# Design review: a minibinder against chaperone protein TorD

The target was the chaperone protein TorD.

Target sequence: MMQELKILNEKRAEIYWWLSSLFFKELSEQDIARYHSAEVRTFLSGLADEQSLNREVKHLVEALNRLQNRQDAQLELAADFCDLFLKSDRDSALPYASVYTDKGLLNGKPAQQMRELLGAHGVKVEQNLNEPEDHLAIQLDFLAHLAISANQIEHSAQLSSALQAQSDFISQHLLTWLPAFAERCTQFDAFGLYSAAARLALAFIQQDKHCLDELFQETH

Starting binder sequence: MTREETFIDYLARLYLAGEISLEEAVERAYESPAFFGGDLSRGADPREAIRSALEARVAELEEEARR

Predicted complex (target, then binder):
């Protein structure tokens, strides 16, 4: 049903934007406080109802609970973010596709391919994110853009093609490296918030690809 | 556009199409995970900040349509 598909794409875009925000930059003290609010906890509880996501959402919630009533919560998360995602050393999990597919170097072929894709869709990255285009946050924002833009397509053949392009993007640009990224986050994030976020992102992306592939078959 | 601007634009278009009311658009944005760490969610009155952003975008879209 077209209305049901529109609701699905809205939810997909919102979740991809949320996941992007977790890898985009460190959380402020205000952000952490928001993550303890009823609104965010209700959202996480609903996400945990999905069987494929339940375990990783529970891990994320457990990590958030360990931050409650701590004066040093923001400092700990900022240090974790820096150690995992900003420092180029042996114990990091730099969030760029090129790092996992081009012998650990930035600005490889995945970055060039993303520049081409962004240009082809007229998408401009957020001005204050000065990162190579294969950064996870940029890739997730792009996928969110594709999801919400599909709700403006009226012709069924063009809609079917747009959904297939999203599934192709996941397989060709995200699943090529996200399993390795999530594994490194799991290995090196001792606190556990960002490793849970990485595994959740992988699980959601895998579920989304499966859903898209079923929808494409139904929209022929 | 930013995440917030993109979702605000989408909701504004739903409002102009008559699919939702302005109050419904404000509440959907306020509850959305897209705004959990955004500038609109951090103010003293997030719903009013969202309403103002929606009204501004609606006005922009109406002006564009008149050209």
């Amino acid at each position: 049903m077209m209305q049901e598909l529109k609701i699905l794409n809205e939810k997909r875009a919102e979740i991809y934007w949320w996941l992007s925000s977790l890898f985009f930059k460190e959380l402020s003290e205000q952000d952490i406080a928001r993550y303890h609010s009823a609104e965010v906890r209700t959202f996480l509880s609903g996400l945990a109802d999905e069987q494929s996501l339940n375990r990783e959402v529970k891990h994320l919630v457990e990590a958030l609970n360990r931050l409650q009533n701590r004066q040093d919560a923001q400092l700990e998360l900022a240090a974790d973010f820096c150690d995992l995602f900003l420092k180029s050393d042996r114990d990091s999990a730099l969030p760029y596709a090129s790092v996992y597919t081009d012998k650990g170097l930035l600005n490889g072929k995945p970055a060039q391919q993303m520049r081409e894709l962004l240009g082809a869709h007229g998408v401009k990255v957020e001005q204050n994110l000065n990162e190579p285009e294969d950064h996870l946050a940029i890739q997730l924002d792009f996928l969110a853009h594709l999801a919400i833009s599909a709700n403006q397509i009226e012709h069924s053949a063009q809609l079917s093609s747009a959904l297939q392009a999203q599934s192709d993007f996941i397989s060709q640009h995200l699943l090529t490296w996200l399993p390795a990224f999530a594994e490194r986050c799991t290995q090196f994030d001792a606190f556990g918030l960002y490793s849970a976020a990485a595994r959740l992102a992988l699980a959601f992306i895998q579920q989304d690809k499966h859903c898209l592939d079923e929808l494409f078959q139904e929209t022929h | 556009m930013t995440r917030e601007e993109t979702f605000i634009d989408y909701l504004a278009r739903l409002y102009l199409a008559g699919e939702i009311s302005l109050e419904e658009a404000v509440e959907r944005a306020y509850e959305s995970p897209a705004f959990f760490g955004g500038d609109l969610s951090r103010g003293a009155d997030p719903r009013e900040a969202i309403r103002s952003a929606l009204e501004a975008r609606v006005a922009e879209l109406e002006e564009e349509a008149r050209r």

All structures and effects on binding described here were predicted by computer, and none was measured in a laboratory.

## Step 1: F7L and L22F

With F7L and L22F, the binder ended up with better predicted binding than the starting design. In the binder's first helix, Phe7 had rested against target Glu14 and Trp17, whereas the smaller Leu7 touched only Trp17. Position 22, in the second helix, made no lasting target contact before or after.

The binder shifted, forming a backbone hydrogen bond from its Met1 to target Gly122 while losing contacts with target Val40 and Phe43. Leucine may have allowed this reseating, but neither edit was tested alone. Both were kept in the parent, the best design so far, on which each new step was built.

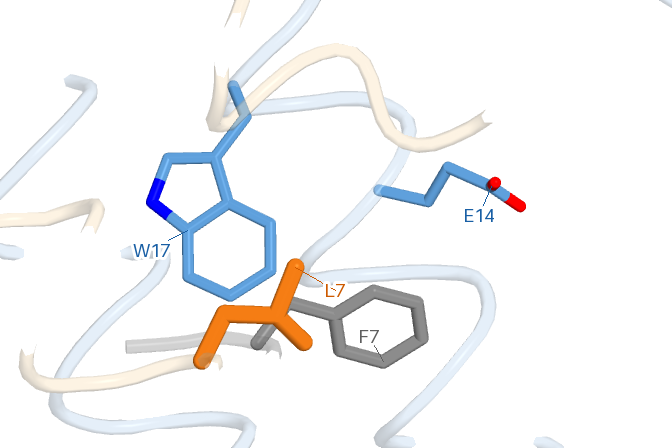
F7L beside target Glu14 and Trp17, with the old side chain in gray, the new one in orange and the target's residues in blue. Dashes in these pictures mark polar contacts in a single prediction; the description keeps to bonds found in a majority of the models.

## Step 2: R3K and G43Y

Applied to the parent, R3K and G43Y were predicted to benefit binding. In the first helix, binder Arg3 had formed salt bridges with target Glu126 and Asp141; Lys3 gave up both and retained only the packing against target Trp17. Binder loop position 43 stayed off the interface.

Elsewhere, binder Pro33, Phe35 and Phe36 gained contacts with target Phe43, Arg34 and Tyr35, respectively. Better seating of that loop may have outweighed the lost salt bridges, although the credit could not be assigned to either edit. Both were carried forward.

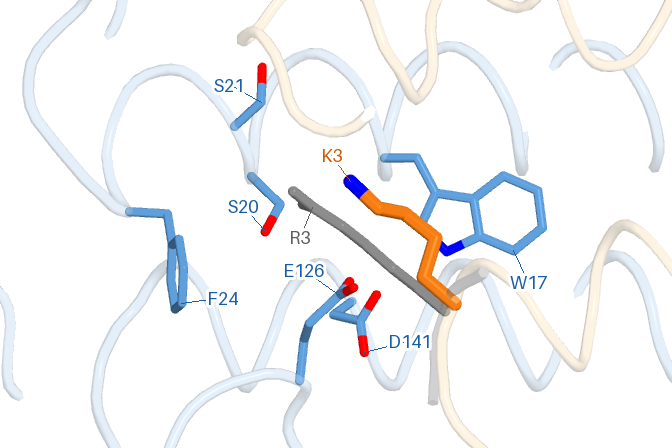
R3K with target Trp17, Ser20, Ser21, Phe24, Glu126 and Asp141.

## Step 3: L14I and F36L

L14I with F36L was worth a look because it left predicted binding about level. In the binder's loop, Phe36 had nestled among target Trp18, Arg34, Tyr35, Val40 and Phe43, of which Leu36 reached only Arg34. Binder position 14, in the first helix, merely grazed the target with either side chain. A new salt bridge from binder Lys3 to target Asp141 may have helped offset the lost packing. Neither edit was kept.

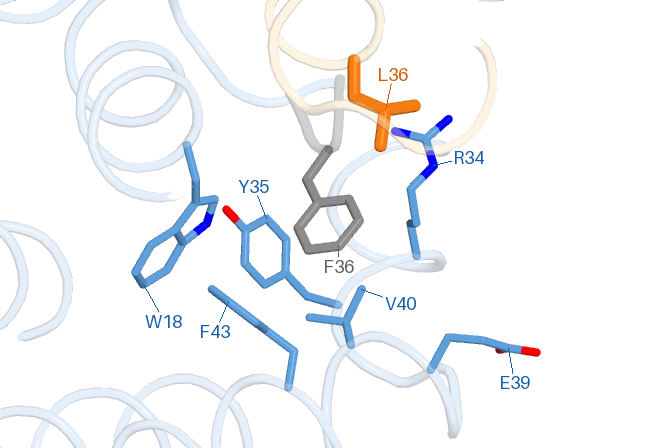
F36L among target Trp18, Arg34, Tyr35, Val40 and Phe43.

## Step 4: Y10H and S32Q

For Y10H and S32Q versus the parent, the prediction came back far worse. Binder Tyr10, in the first helix, had hydrogen-bonded to target Glu10 and Asn151 and lain against Ile148. The shorter histidine held on to target Glu10 and Ile148 but lost Asn151. In the binder's loop, Gln32 pressed against target Glu14, which serine had only brushed.

The binder also moved, and its Phe36 lost target Trp18 and Tyr35. Either shorter reach at position 10 or added bulk in the loop could have contributed. Both edits were dropped.

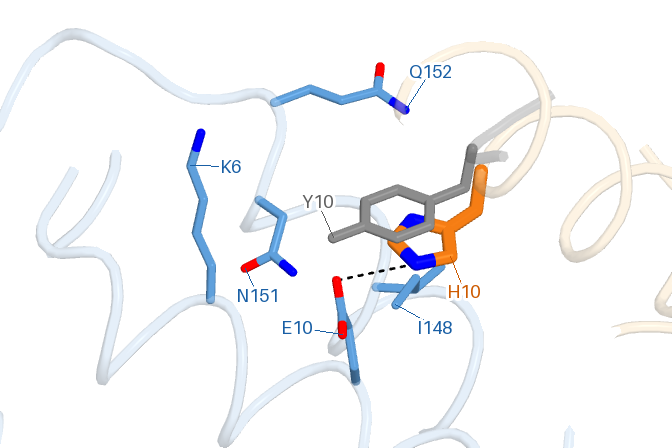
Y10H with target Lys6, Glu10, Ile148, Asn151 and Gln152.

## Step 5: E4I

Against the target, the E4I variant was predicted to perform better than the parent. Binder Glu4, in the first helix, had made no consistent target contact. Ile4 lightly touched target Glu126, and binder Thr2 now settled against that same residue. Removing a negative charge near a glutamate plausibly eased the approach of the binder's N-terminus. The edit joined the parent.

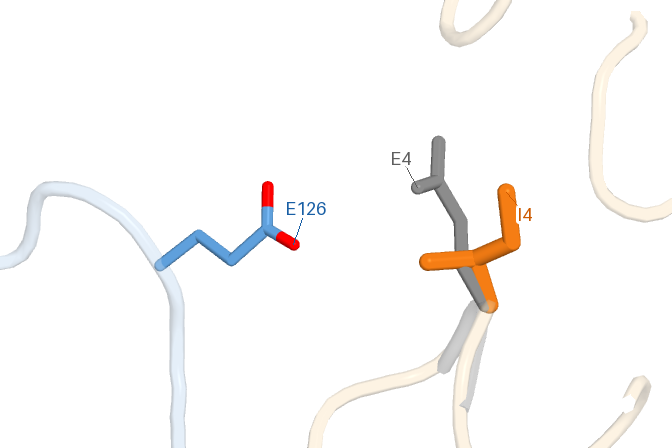
E4I beside target Glu126.

## Step 6: Y10Q

With Y10Q, the binder ended up with far worse predicted binding. Like histidine, binder Gln10 preserved the contacts with target Glu10 and Ile148 but missed Asn151. Binder Met1 also lost its backbone hydrogen bonds to target Gly122 and Lys124, and binder Thr6 its hydrogen bond to target His145. Gains elsewhere did not compensate. A flexible amide seemed a poor substitute for a rigid ring spanning this site, and tyrosine stayed.

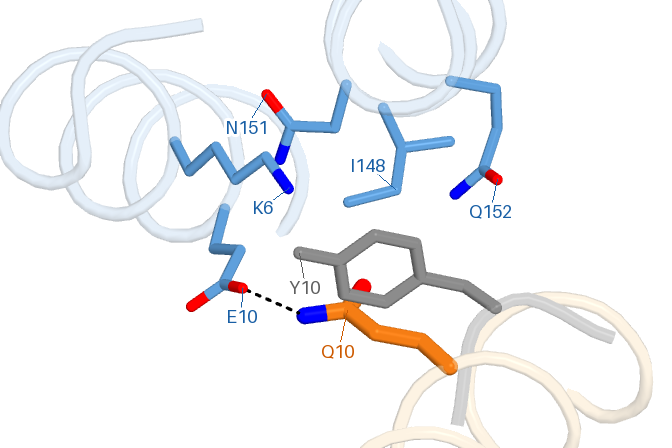
Y10Q near target Glu10, Ile148 and Asn151.

## Step 7: M1Y and T6N

Applied together, M1Y and T6N were predicted to be highly detrimental to binding. At the binder's N-terminus, Tyr1 made the same backbone hydrogen bonds to target Gly122 and Lys124 as methionine had. In its first helix, Asn6 still touched target Trp17 and hydrogen-bonded to His145, but lacked threonine's packing against that histidine. Binder Glu19 also lost its salt bridge to target Lys6.

Threonine's branched shape and methyl group may have fitted better, though a cost from M1Y could not be excluded. Neither edit was retained.

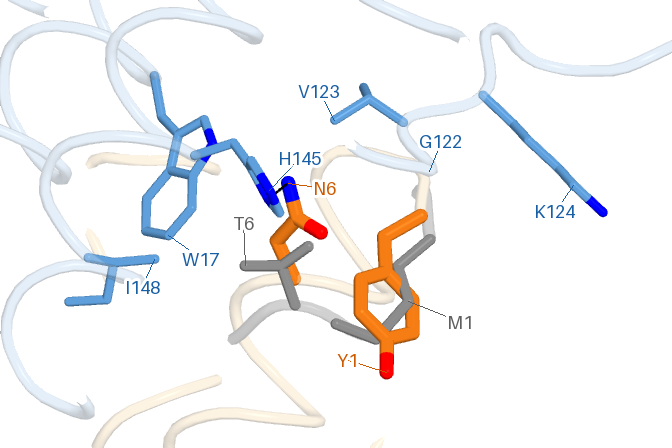
M1Y and T6N with target Trp17, Gly122, Lys124 and His145.

## Step 8: D9T and G38P

D9T with G38P merited attention because it sharply impaired predicted binding. Binder Gly38, in the loop, had hydrogen-bonded through its backbone to target Asp31. Pro38 lost that bond and leaned on target Lys25 instead. Proline has no backbone NH and restricts the chain's shape, either of which could have hurt here.

Binder position 9, in the first helix, made no lasting target contact in either form, although nearby Thr6 lost its packing against target His145. The pair was discarded.

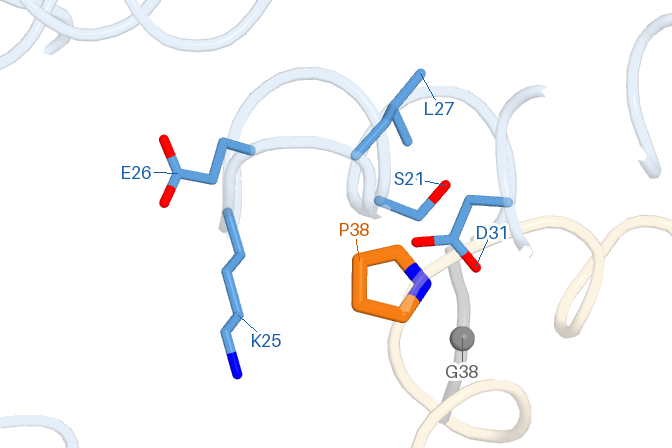
G38P with target Ser21, Lys25, Glu26, Leu27 and Asp31.

## Step 9: R28Q and G38R

Set against the parent, R28Q and G38R gave a far worse prediction. In the binder's second helix, Arg28 had formed a salt bridge with target Glu10, and neutral Gln28 found no replacement contact. Binder Arg38 paired with target Glu126 but forfeited glycine's backbone bond to target Asp31. The new charge pair apparently could not make up for these losses, whose separate costs remained unknown. The parent was unchanged.

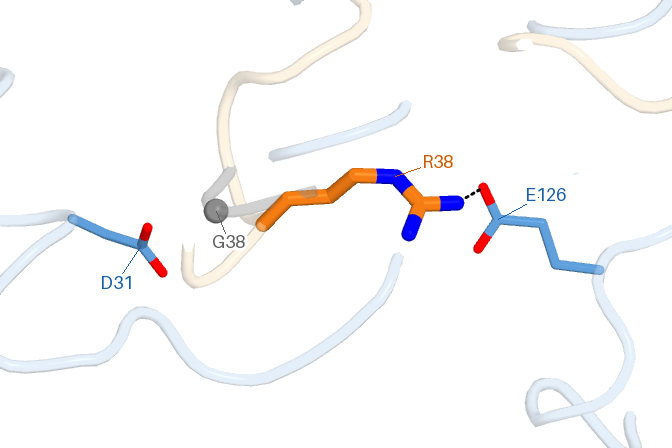
G38R with target Asp31 and Glu126.

## Step 10: E31R and F36M

The variant carrying E31R and F36M was predicted to perform on par with the parent. Binder position 31, in the second helix, only skimmed target Arg34 and Glu39, whichever charge it carried. Binder Met36 lost target Arg34 but still lay against Trp18, Tyr35, Val40 and Phe43, suggesting that a flexible hydrophobic chain could stand in for the ring. Neither edit was adopted.

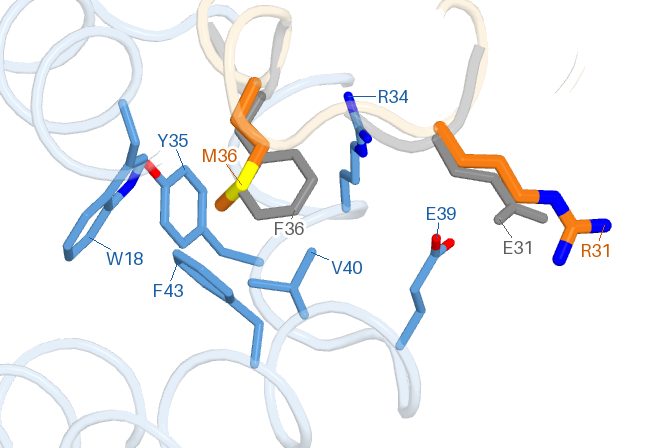
F36M and E31R with target Trp18, Arg34, Tyr35, Glu39, Val40 and Phe43.

## Step 11: K3R and T6A

As for K3R and T6A, the binder ended up far worse in predicted binding. Restoring binder Arg3 added a salt bridge to target Asp141, a hydrogen bond to Ser20 and packing against Ser21. Binder Ala6, small and without a hydroxyl, kept target Trp17 but lost His145 entirely. The backbone bond from binder Met1 to target Gly122 also disappeared.

Together with step 7, this pointed to a role for threonine's fit against target His145, although arginine may have shared the blame. Both edits were dropped.

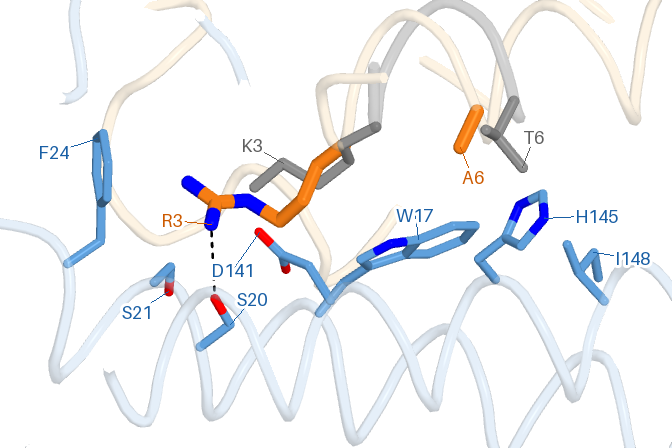
K3R and T6A with target Trp17, Ser20, Ser21, Asp141 and His145.

## Step 12: Y10V

Applied alone, Y10V was predicted to be very damaging to binding. Binder Val10 touched only target Ile148, having no polar group to replace tyrosine's hydrogen bonds to target Glu10 and Asn151. The binder shifted, and its N-terminus lost contacts with target Gly122, Lys124 and Glu126. All three replacements for binder Tyr10 had lost target Asn151, which suggested that both length and a polar tip mattered. Valine was not kept.

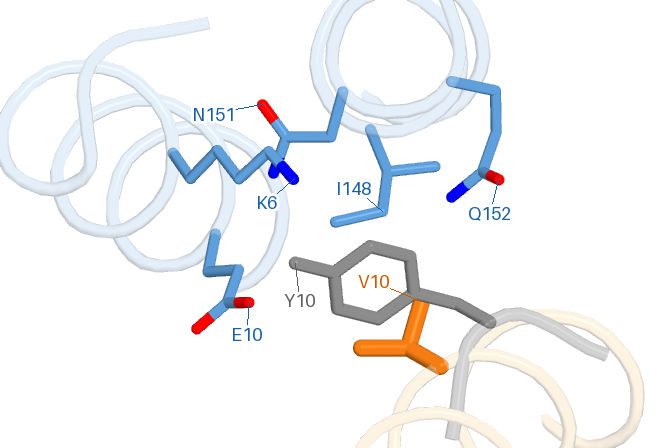
Y10V near target Glu10, Ile148 and Asn151.

## Step 13: F36Y

F36Y was of interest because it hardly moved predicted binding. Binder Tyr36 sat against target Trp18, Arg34, Tyr35, Val40 and Phe43, just as phenylalanine had. Its added hydroxyl made no hydrogen bond to the target, so the patch appeared to accommodate it without rewarding it. The parent retained Phe36.

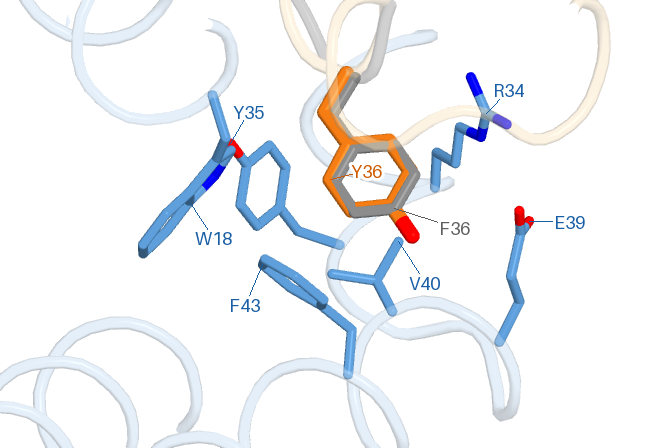
F36Y among target Trp18, Arg34, Tyr35, Val40 and Phe43.

## Step 14: K3R and A44S

For K3R and A44S relative to the parent, the prediction was worse. Binder Arg3 kept lysine's contact with target Trp17 and added hydrogen bonds to target Ser20 and Glu126, plus a salt bridge to Asp141. Binder loop position 44 stayed off the interface as alanine or serine.

These contacts did not explain the decline. The result agreed with steps 2 and 11 in favoring lysine, but each comparison included a second edit. This pair was set aside.

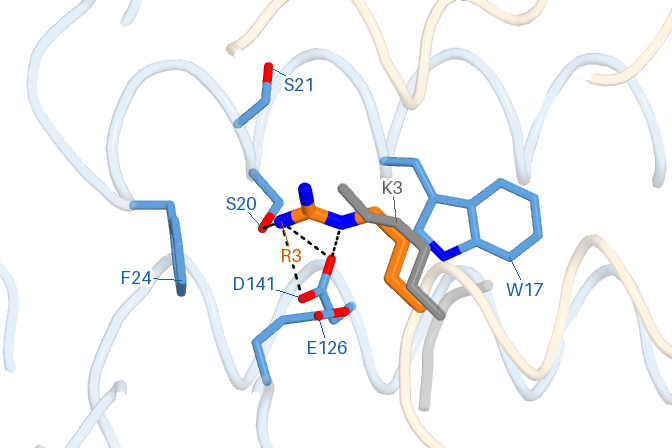
K3R with target Trp17, Ser20, Glu126 and Asp141.

## Step 15: P33Y

Against the target, the P33Y variant was predicted to perform far worse than the parent. Binder Pro33 had tucked against target Glu14 and Phe43, whereas Tyr33 found no stable contact. The loop's contacts changed around it: binder Phe35 gained target Glu14 and Trp18, but binder Ala34 lost target Trp17, and binder Phe36 lost target Trp18 and Arg34. The compact, rigid proline probably helped position its neighbors, and it remained in the parent.

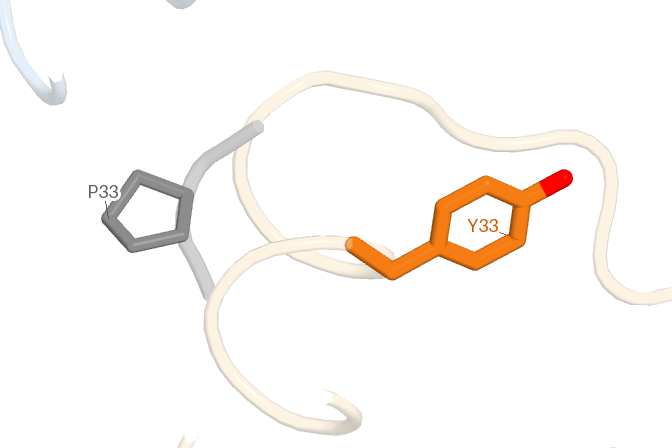
P33Y with the old binder laid onto the new pose and no target residue near enough to draw.

## Step 16: D9T and F36M

With D9T and F36M, the binder ended up with worse predicted binding. Binder Met36 again kept phenylalanine's partners except target Arg34, and binder position 9 again had no lasting target contact. Binder Glu31 came near the like-charged target Glu39, and binder Thr6 lost its packing against target His145, as in step 8.

Since methionine had been tolerated in step 10, an indirect effect of D9T seemed the likelier cause, though it was never isolated. Neither edit was kept.

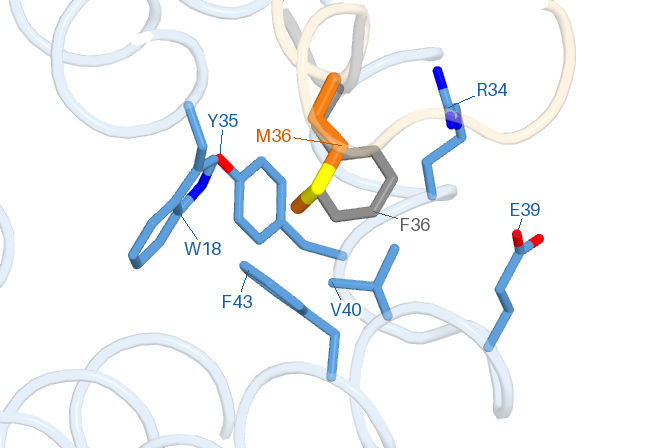
F36M with target Trp18, Arg34, Tyr35, Glu39, Val40 and Phe43.

## Step 17: G38N

Applied to the parent, G38N was predicted to be strongly detrimental to binding. Binder Asn38 touched target Lys25 and hydrogen-bonded to target Ser28, Asp31 and the backbone of Glu26, but glycine's backbone bond to Asp31 was gone. Proline and arginine had lost that bond too. The loop may have needed a conformation that glycine adopts most easily, for which extra side-chain contacts were no substitute. Glycine stayed.

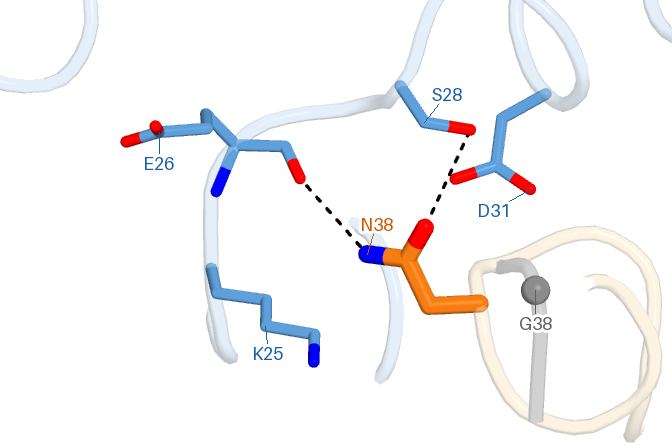
G38N with target Lys25, Glu26, Ser28 and Asp31.

## Step 18: F35Y

F35Y deserved a look because it greatly impaired predicted binding. In the binder's loop, Phe35 had hydrogen-bonded through its backbone to target Arg34, which Tyr35 scarcely reached. Binder Phe36 also lost target Tyr35, binder Gly38 lost target Asp31, and binder Thr2 lost target Glu126. The added hydroxyl may have unsettled the loop, though the contacts did not show how. The edit was rejected.

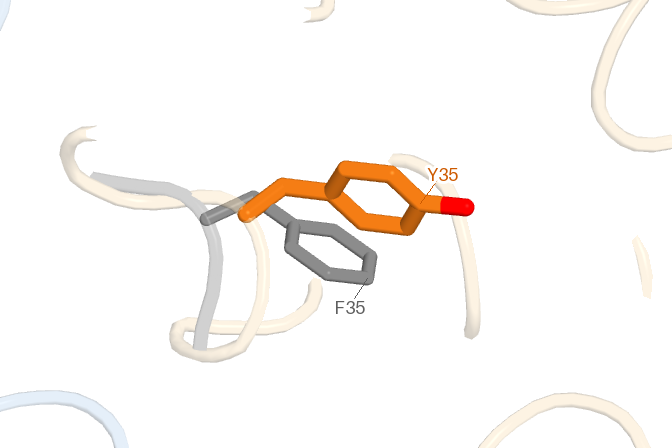
F35Y, with no target residue close enough to be shown.

## The final design

The best design came from step 5 and carried R3K, E4I, F7L, L22F and G43Y. It was predicted to bind far better than the starting design, and its interface was modelled with confidence.

Final binder sequence: MTKIETLIDYLARLYLAGEISFEEAVERAYESPAFFGGDLSRYADPREAIRSALEARVAELEEEARR

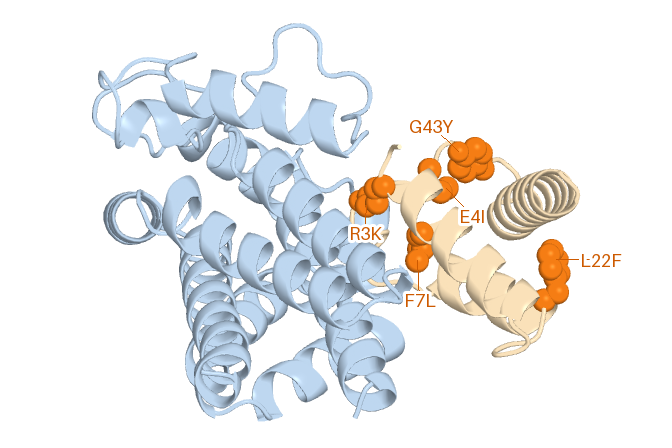
The whole final complex, with the target in pale blue, the binder in pale orange and side chains that differ from the start as orange spheres.

## What TorD wanted from a binder

Along the binder's first helix, the predictions favored Tyr10, whose ring and hydroxyl spanned target Glu10, Ile148 and Asn151. Less directly, they supported a small, branched, polar Thr6 against target His145, and Lys3 and Leu7 against target Trp17. Isoleucine was preferred to glutamate at binder position 4, near target Glu126. The best design also paired its Met1 backbone with target Gly122 and Lys124, and its charged Glu19 and Arg28 with target Lys6 and Glu10, respectively.

In the binder's loop, the predictions favored Pro33 against target Glu14 and Phe43, and Phe35 and Gly38 for backbone bonds to target Arg34 and Asp31. Binder position 36 was more forgiving, accepting phenylalanine or tyrosine and, alongside other edits, methionine or leucine.

The changes to avoid, by these predictions, were shortening binder Tyr10, replacing its Pro33 or Gly38, adding a hydroxyl to its Phe35 and, less certainly, altering its Thr6 or Asp9. Extra salt bridges and hydrogen bonds were unreliable signs of improvement, and preserving the fit of the helix and loop appeared to matter more.